A glutamate on one strand of a bacterial toxin is a good place to get our bearings, because two loops of our starting nanobody met the target at that residue. The toxin sequence here may be a single domain of the protein. Every structure and binding outcome we will discuss came from computer prediction, not from measurement.

Here is the target: MTRWDPEKNKRLKRGRGVSFEELMAAEVLVECEHPVRHNQGMLLVLLNDYVWVIPFVDDGGEMFLKTAFPSRKYTKRLLRGESL

And here is the starting nanobody: QVQLQESGGGLVQPGGSLRLSCAASGFTVSDYQLSWVRQAPGEGREWVSWISYRLNNIYYARSVKGRFTIARDNVKNTLYLLMDSLKSDDTAVYYCARVGMDADSYEPDFHWGQGTQVTVSS

The two are predicted to dock like this:
């Protein structure tokens, strides 16, 4: 189960043109967790030809999405047909 | 030393099946997200499937969903890719990768195997 702060989601949509709903429906490229901070991790997703990084915390088996930001580096790699 | 060794590739007719294996050493497969990535001649690497280490979250690329199955054997410390209903478009070198998060940044950290060739051909 995936959750987020509704007010953060509104700011994200207004400021960066994406919502968490849109990001969670997008193709996931990477899901990984922090090697030391056991309950933290990130997703990389592909939405509208752009790669987005989504930090999360894992709270009792639920993923809480903190924010989302675009990755120019990984977007350029994928547009060239390169892997991450 | 972290090592990943792929095997099980080969030549198969369309509609056939193969099982790829990725034997891991230097780490425990149940502690990491593991993935299969493929690269066709003249193309970039394409994500095929991955499996998370905690909740058995499983991802499949749309092109393989329903035909391929990723599985992890914690006793043998091995990752598998079971491929059914193979098509010519599945021809590629298949790589196993250990995927983690860099400790200091929001960047993936990868360890790759050497790859195993799968050829689906009439």
């Amino acid at each position: 189960m995936t959750r987020w702060d509704p007010e953060k989601n509104k700011r994200l949509k207004r400021g960066r043109g994406v919502s968490f709903e849109e990001l969670m429906a997008a193709e996931v490229l990477v899901e990984c967790e922090h090697p030391v901070r056991h309950n933290q991790g990130m997703l990389l997703v592909l939405l509208n030809d752009y790669v987005w990084v989504i930090p999360f915390v894992d709270d009792g088996g639920e993923m809480f999405l903190k924010t989302a930001f675009p990755s120019r580096k990984y977007t350029k790699r994928l547009l060239r047909g390169e892997s991450l | 030393q972290v090592q990943l060794q792929e095997s099980g590739g080969g030549l198969v007719q369309p509609g056939g099946s193969l099982r790829l294996s990725c034997a891991a050493s230097g780490f425990t497969v149940s502690d990491y997200q593991l993935s299969w990535v493929r690269q066709a001649p003249g193309e970039g690497r394409e994500w095929v499937s991955w499996i998370s280490y905690r909740l058995n979250n499983i991802y499949y690329a749309r092109s393989v969903k329903g035909r391929f199955t990723i599985a992890r054997d914690n006793v043998k410390n091995t990752l598998y890719l079971l491929m059914d209903s193979l098509k010519s478009d599945d021809t590629a070198v298949y790589y196993c990768a250990r995927v983690g998060m860099d400790a200091d940044s929001y960047e993936p950290d990868f360890h790759w195997g050497q790859g195993t060739q799968v050829t689906v051909s009439s």

That glutamate was the target's Glu31. From the binder, Gln33 in CDR1 hydrogen-bonded to its backbone, and Ser52 in CDR2 rested against it. CDR3 spread over a largely hydrophobic surface around the target's Met42 and reached a helix carrying Lys73 and Tyr74. Each step made substitutions in the binder, starting from the best design so far, and was compared with that design.

## Step 1: Positions 54 and 103

We begin with Arg54Leu and Ala103Leu, and predicted affinity fell sharply. The binder's Arg54 had formed salt bridges with the target's Glu33 and Asp58, while the backbone of its Ala103 had hydrogen-bonded to target His34. The variant could not be placed reliably. Leucine cannot pair with an acid, which may have mattered, but either substitution could have contributed.

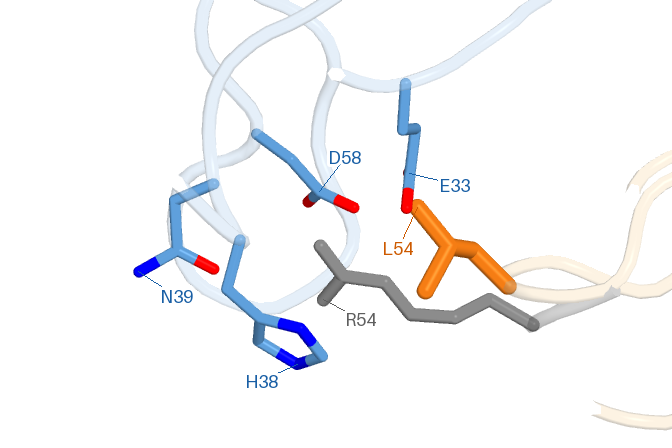
Arg54Leu laid onto the earlier pose, with the old side chain gray, the new one orange, and target residues including Glu33 and Asp58 blue. Here and below, any dashes link polar atoms that lie close in one sampled model; the text counts only contacts that most of the models share.

## Step 2: Positions 33 and 55

With Gln33Tyr and Leu55Phe, predicted affinity fell. The glutamine had supplied that hydrogen bond to the target's Glu31 backbone, whereas the leucine had no consistent partner. Both replacements added aromatic bulk, but without a trustworthy model of the complex, we cannot say where the trouble lay.

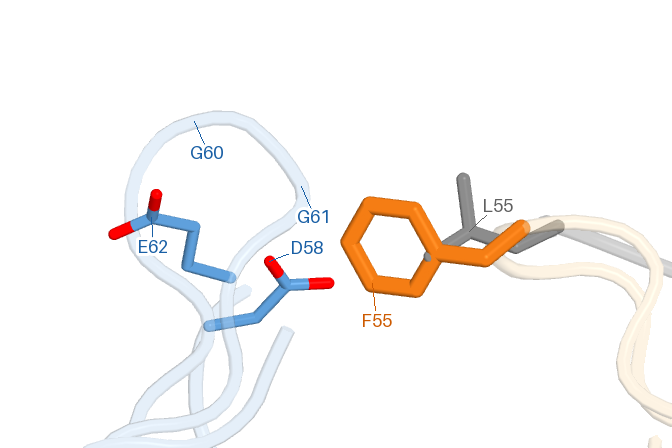
Leu55Phe superimposed on the earlier pose, near target Asp58, Gly61 and Glu62.

## Step 3: Positions 50 and 110

Next came Trp50Leu and Phe110Leu, and predicted affinity fell a long way. The tryptophan had leaned on the target's Val28, and the phenylalanine on its Leu84. No dependable binding arrangement emerged. Leucine is hydrophobic too, so perhaps one or both positions needed the reach of a ring. The starting design stayed in place.

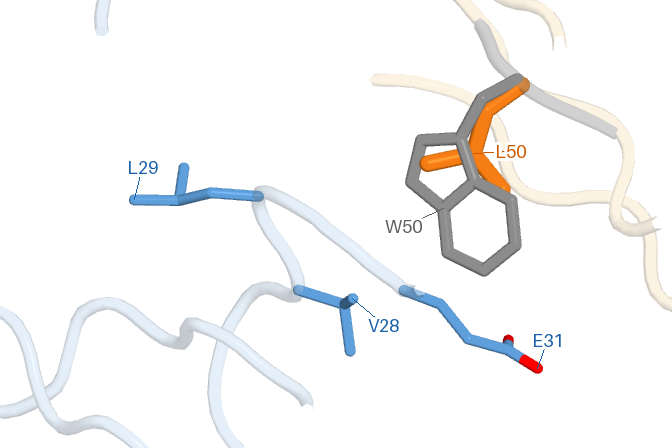
Trp50Leu laid onto the earlier pose, beside target Val28, Leu29 and Glu31.

## Step 4: Position 50

Predicted affinity rose with Trp50Tyr. Where tryptophan had simply touched the target's Val28, tyrosine hydrogen-bonded to that residue's backbone and lay against target Leu29. Elsewhere, the binder's Arg45 gained a backbone-to-backbone hydrogen bond with target Ser83. A ring tipped with a hydroxyl plausibly suited a strand offering both greasy side chains and polar backbone groups. Tyr50 was carried forward.

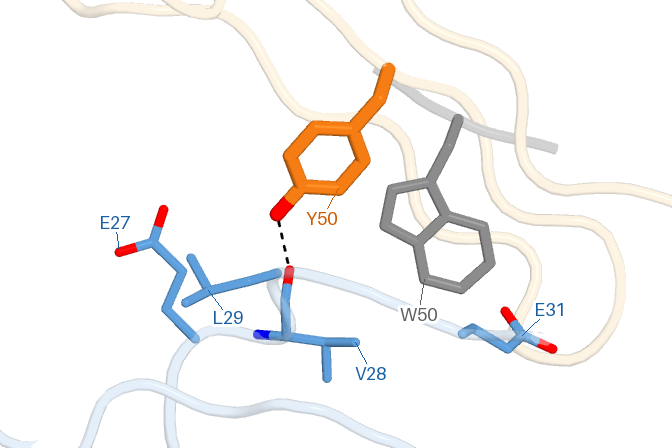
Trp50Tyr with target Glu27, Val28, Leu29 and Glu31.

## Step 5: Position 33

Gln33Tyr was then tried alone, and predicted affinity fell steeply. In the best design so far, this glutamine hydrogen-bonded to the backbone of target Leu29 and Glu31 and touched Val30. The variant's placement was uncertain. An amide can donate and accept hydrogen bonds at a spacing that matches a strand, and a bulky phenol probably could not stand in for it.

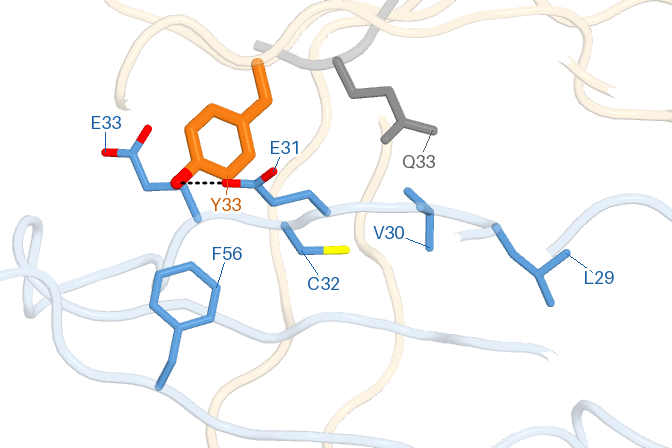
Gln33Tyr beside the target strand from Leu29 to Glu33.

## Step 6: Positions 50 and 103

When Tyr50Arg was paired with Ala103Val, predicted affinity fell. Arginine bonded to the backbone of target Leu29 instead of Val28, and the ring's packing disappeared. Valine touched target His34 and Pro35 but lacked alanine's backbone hydrogen bond. The binder's Arg45 and Trp47 also lost their contacts with target Ser83, and Trp47 left target Leu29. The new interactions apparently did not repay these losses, though we cannot divide the blame.

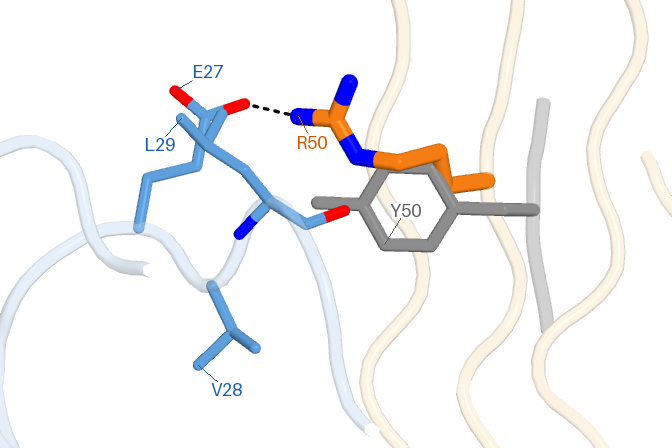
Tyr50Arg with target Glu27, Val28 and Leu29.

## Step 7: Position 100

The substitution here was Gly100Gln, in CDR3, and predicted affinity rose. Glycine had only grazed the target's Cys32, while glutamine reached its Pro35. The neighbours shifted too, with binder Val99 taking over from Met101 against target Cys32. The benefit may have come from the added contact or from a resettling of the loop. Gln100 joined Tyr50 in the best design so far.

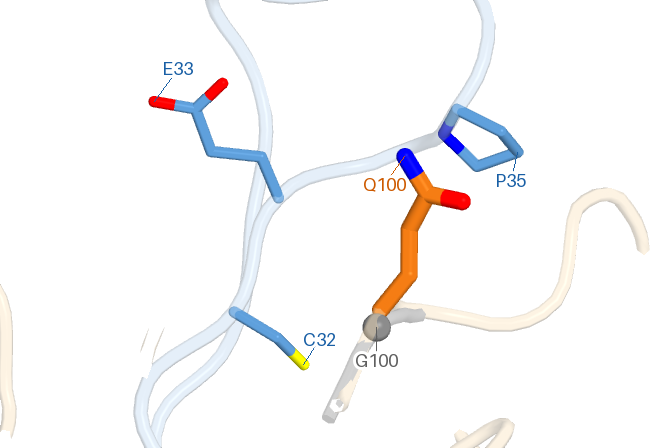
Gly100Gln near target Cys32, Glu33 and Pro35.

## Step 8: Position 57

Over in CDR2, Asn57Arg made predicted affinity fall. Asparagine had hardly met the target's Val28; arginine pressed against it and hydrogen-bonded to the backbone of target Met24 and Ala26. Meanwhile, binder Gln100 lost touch with target Pro35. The contacts alone do not explain this result, although pinning down a long, charged side chain can cost more than it returns.

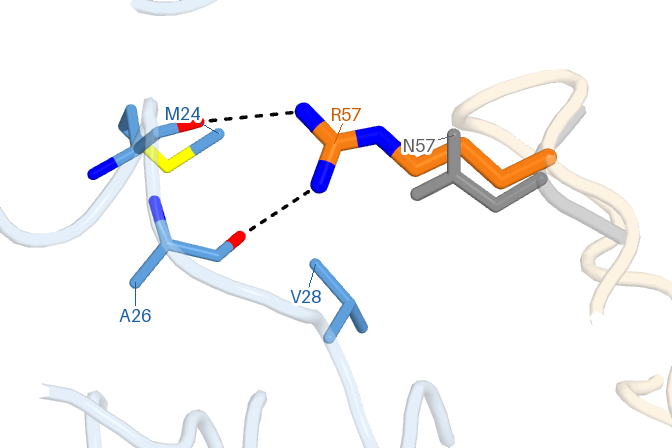
Asn57Arg with target Met24, Ala26 and Val28.

## Step 9: Position 54

With Arg54Ile, predicted affinity fell. The arginine had been doing several jobs on the target: bonding through its own backbone to Glu31, lying against Glu31, Phe56, Asp58 and Met63, and forming salt bridges with Glu33 and Asp58. Isoleucine kept only the Glu31 and Phe56 interactions, and binder Tyr53 stopped packing against Glu31. A short, neutral side chain seemed a poorer match for this acidic patch.

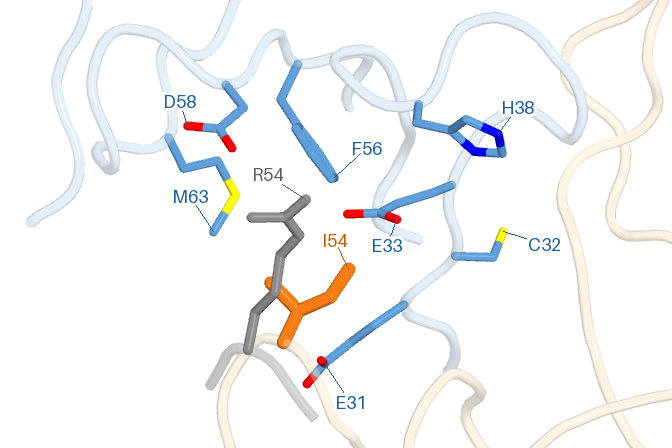
Arg54Ile among target Glu31, Glu33, Phe56, Asp58 and Met63.

## Step 10: Positions 54 and 107

Arg54Asn and Glu107Asp together brought a large fall in predicted affinity. The binder's Glu107 had formed a salt bridge with target Lys73 and both hydrogen-bonded to and touched Tyr74. There was no reliable complex to inspect afterwards. Aspartate kept the charge with less reach, and asparagine gave up arginine's charge and length, so either salt-bridging site may have suffered.

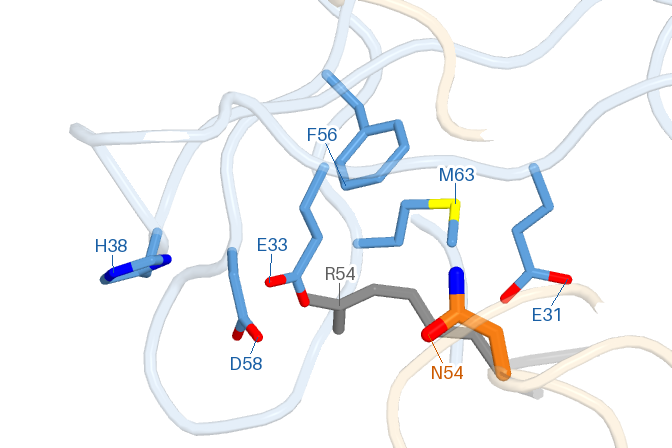
Arg54Asn overlaid on the earlier pose, with target Glu31, Glu33 and Asp58.

## Step 11: Positions 54 and 55

Two neighbours changed in Arg54Trp and Leu55Gln, and predicted affinity fell heavily. By now the binder's Leu55 sat against target Val28, Glu31 and Leu43, with a backbone hydrogen bond to Glu31. The variant found no convincing position. Losing the positive charge could have hurt, as could putting a polar amide beside hydrophobic residues.

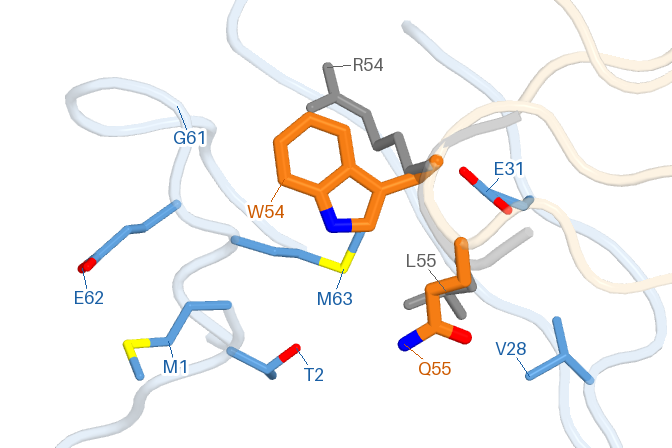
Arg54Trp and Leu55Gln laid onto the earlier pose, near target Val28, Glu31 and Met63.

## Step 12: Position 54

Predicted affinity fell sharply with Arg54Tyr alone. Yet tyrosine covered much the same surface as arginine and hydrogen-bonded to the target's Glu33 and Asp58. Those neutral bonds were probably poor replacements for salt bridges. Charge alone does not tell us why tyrosine fared worse than isoleucine, but here binder Ser52 also lost its hydrogen bond to target Glu31, and binder Gln100 left target Pro35.

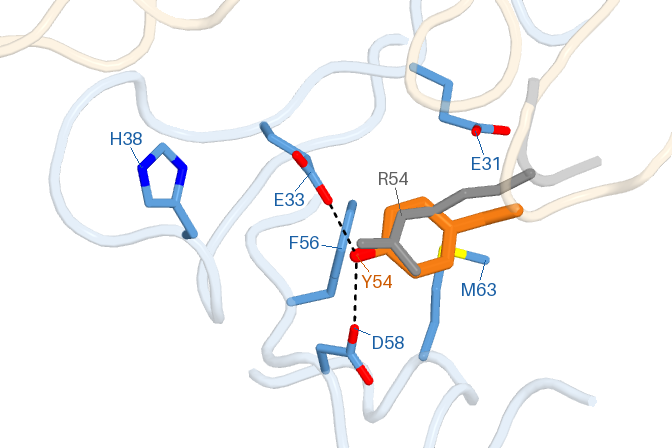
Arg54Tyr among target Glu31, Glu33, Phe56 and Asp58.

## Step 13: Positions 53 and 107

For Tyr53Ala with Glu107Asp, the fall in predicted affinity was large. The binder's Tyr53 had lain across target Glu31 and Glu33, a surface alanine is too small to cover. The shorter acid may also have struggled to reach target Lys73. However, the modelled complex was unreliable, and Glu107Asp was not tested alone, so both explanations stayed open.

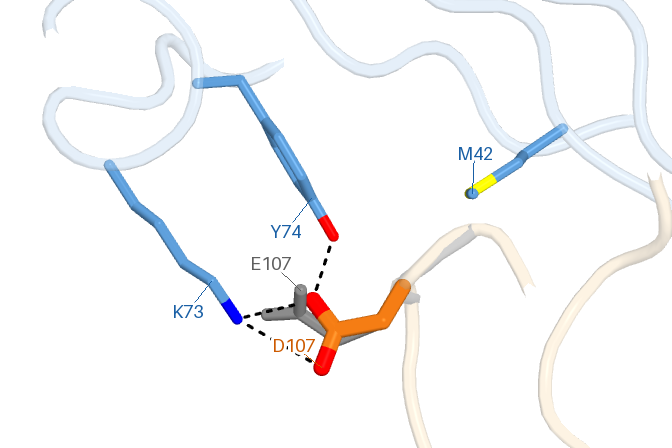
Glu107Asp with target Met42, Lys73 and Tyr74.

## Step 14: Positions 52 and 110

Ser52Thr arrived with Phe110Tyr, and predicted affinity rose. Threonine kept serine's hydrogen bond to target Glu31 and added packing against it, while tyrosine met target Leu84 just as phenylalanine had. Binder Asn57 settled onto target Val28, although binder Gln100 and Pro108 lost contact with target Pro35 and Leu44, respectively. Threonine's extra methyl is a tempting explanation, but neither substitution was isolated. Both were carried forward.

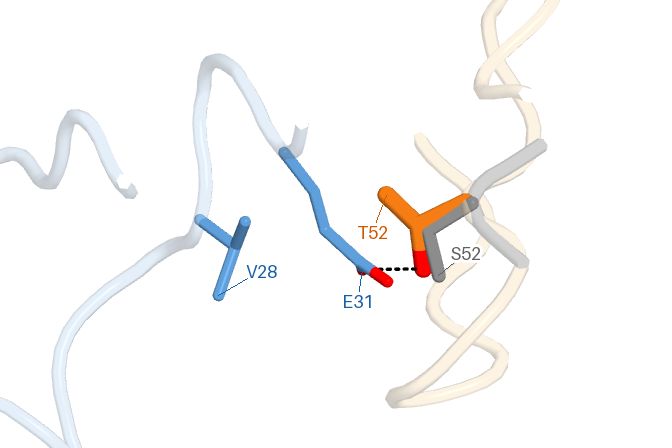
Ser52Thr beside target Val28 and Glu31.

## Step 15: Positions 55 and 99

After Leu55Tyr and Val99Ile, predicted affinity fell. On the target, tyrosine kept Met63 and reached Met1, but gave up Leu43 and the backbone bond to Glu31. Isoleucine kept target Cys32 but lost Val30. Nearby, binder Tyr53 and Arg54 gained polar contacts with target Glu31, while Arg54 and Asn57 lost some packing. One or both larger side chains may have fitted less snugly.

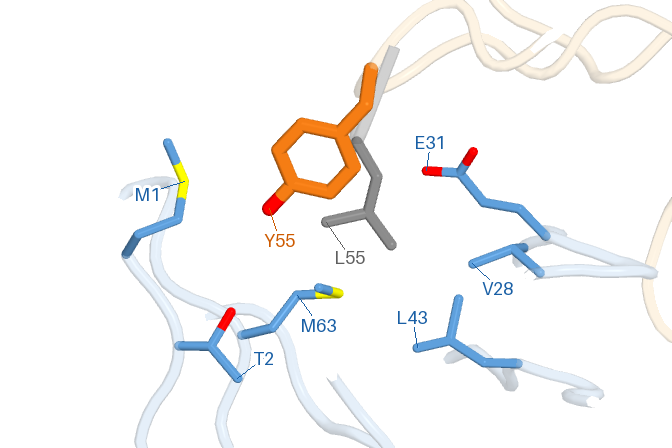
Leu55Tyr with target Met1, Glu31, Leu43 and Met63.

## Step 16: Position 99

With Val99Lys, predicted affinity fell steeply. Valine had nestled against the target's Val30 and Cys32. Lysine kept Val30 and hydrogen-bonded to the backbone of target Leu84. Despite some gains elsewhere, the losses included binder Trp47 against target Leu84 and binder Tyr106 against target Met42. A long, charged side chain probably disturbed this hydrophobic part of the interface.

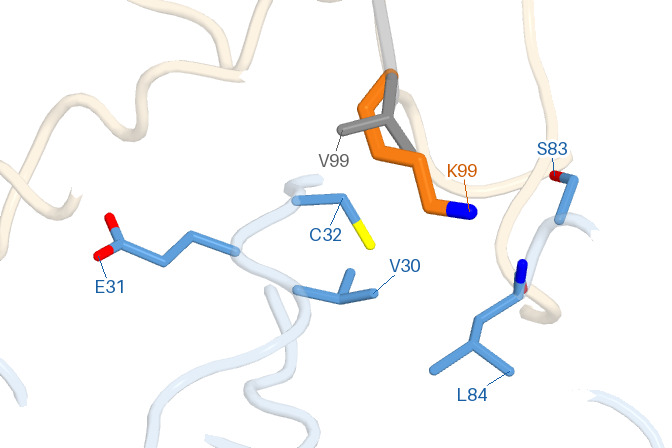
Val99Lys near target Val30, Cys32, Ser83 and Leu84.

## Step 17: Position 50

Tyr50Met produced a large fall in predicted affinity. Methionine still touched the target's Leu29, but it neither packed against Val28 nor bonded to its backbone. The binder's Trp47 also came away from target Ser83 and Leu84. Taken with the tryptophan comparison, this suggested that hydrophobic bulk was not enough here, and that a hydroxyl held on a rigid ring was useful.

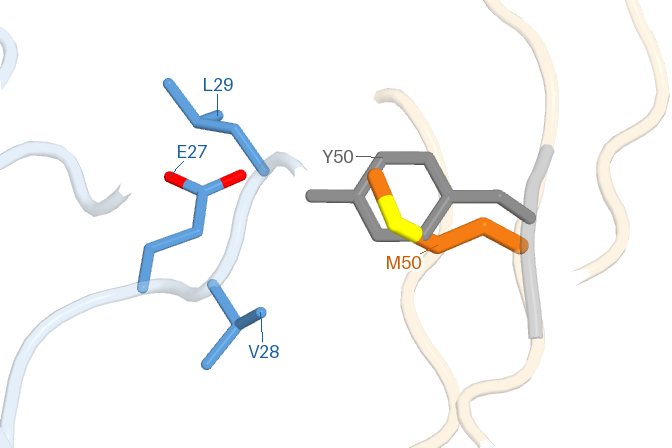
Tyr50Met beside target Glu27, Val28 and Leu29.

## Step 18: Position 107

The substitution was Glu107Trp, and predicted affinity fell sharply. Tryptophan lay against the target's Lys73 and Tyr74, but the salt bridge and hydrogen bond were gone, and binder Met101 stopped packing against target Glu33. This spot on the helix seemed to need a complementary charge and a hydrogen-bond acceptor more than a broad ring.

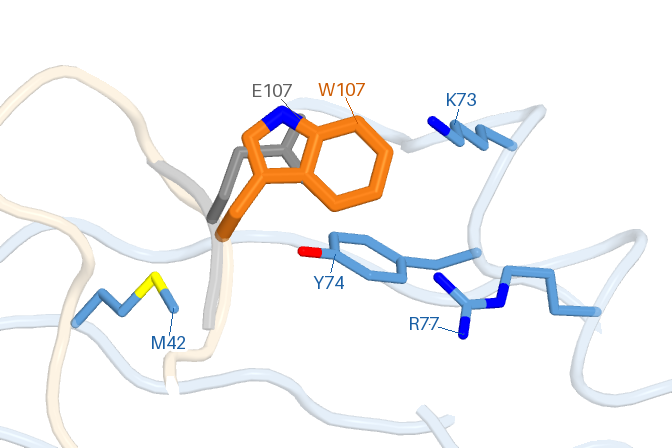
Glu107Trp with target Met42, Lys73, Tyr74 and Arg77.

## What this target wanted

The best design overall came from step 14. It carried Trp50Tyr, Ser52Thr, Gly100Gln and Phe110Tyr, and its predicted affinity stood far above that of the start.

Here is its sequence: QVQLQESGGGLVQPGGSLRLSCAASGFTVSDYQLSWVRQAPGEGREWVSYITYRLNNIYYARSVKGRFTIARDNVKNTLYLLMDSLKSDDTAVYYCARVQMDADSYEPDYHWGQGTQVTVSS

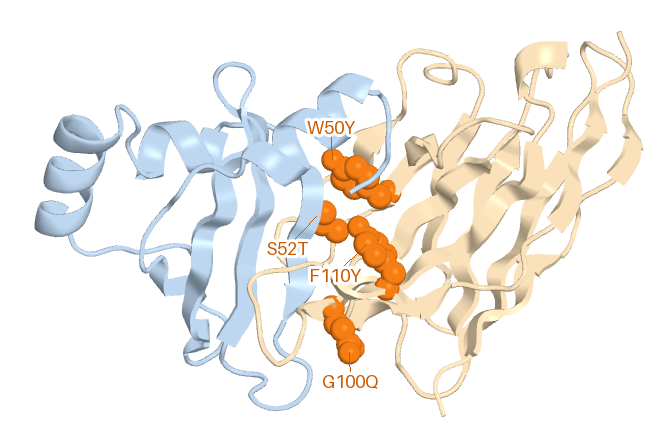
The whole final complex, with the target pale blue, the binder pale orange, and side chains that differ from the start as orange spheres.

So what should you take home? Along the target strand from Val28 to Glu33, the predictions favored side chains that combined hydrogen bonding with close packing. On the binder, that meant Gln33 and Tyr50 for the target's backbone, Thr52 for its Glu31, and Tyr53 across its Glu31 and Glu33. They also favored two complementary charges: binder Arg54 for target Glu33 and Asp58, and binder Glu107 for target Lys73.

The hydrophobic surface was best served by a compact valine at binder position 99. The binder's Met101, Tyr106 and Pro108 gathered around target Met42, though they were never varied, and its aromatic Trp47 and Tyr110 met target Leu84. Glutamine was preferred to glycine at binder position 100, although its contact with target Pro35 did not persist.

The predictions argued against neutralizing either charged anchor, replacing Gln33 with tyrosine or Tyr50 with methionine, and putting long, positive side chains at binder positions 57 or 99. Several of the variants made new contacts while predicted affinity fell, so whenever a substitution gains an interaction, ask what it and its neighbours gave up.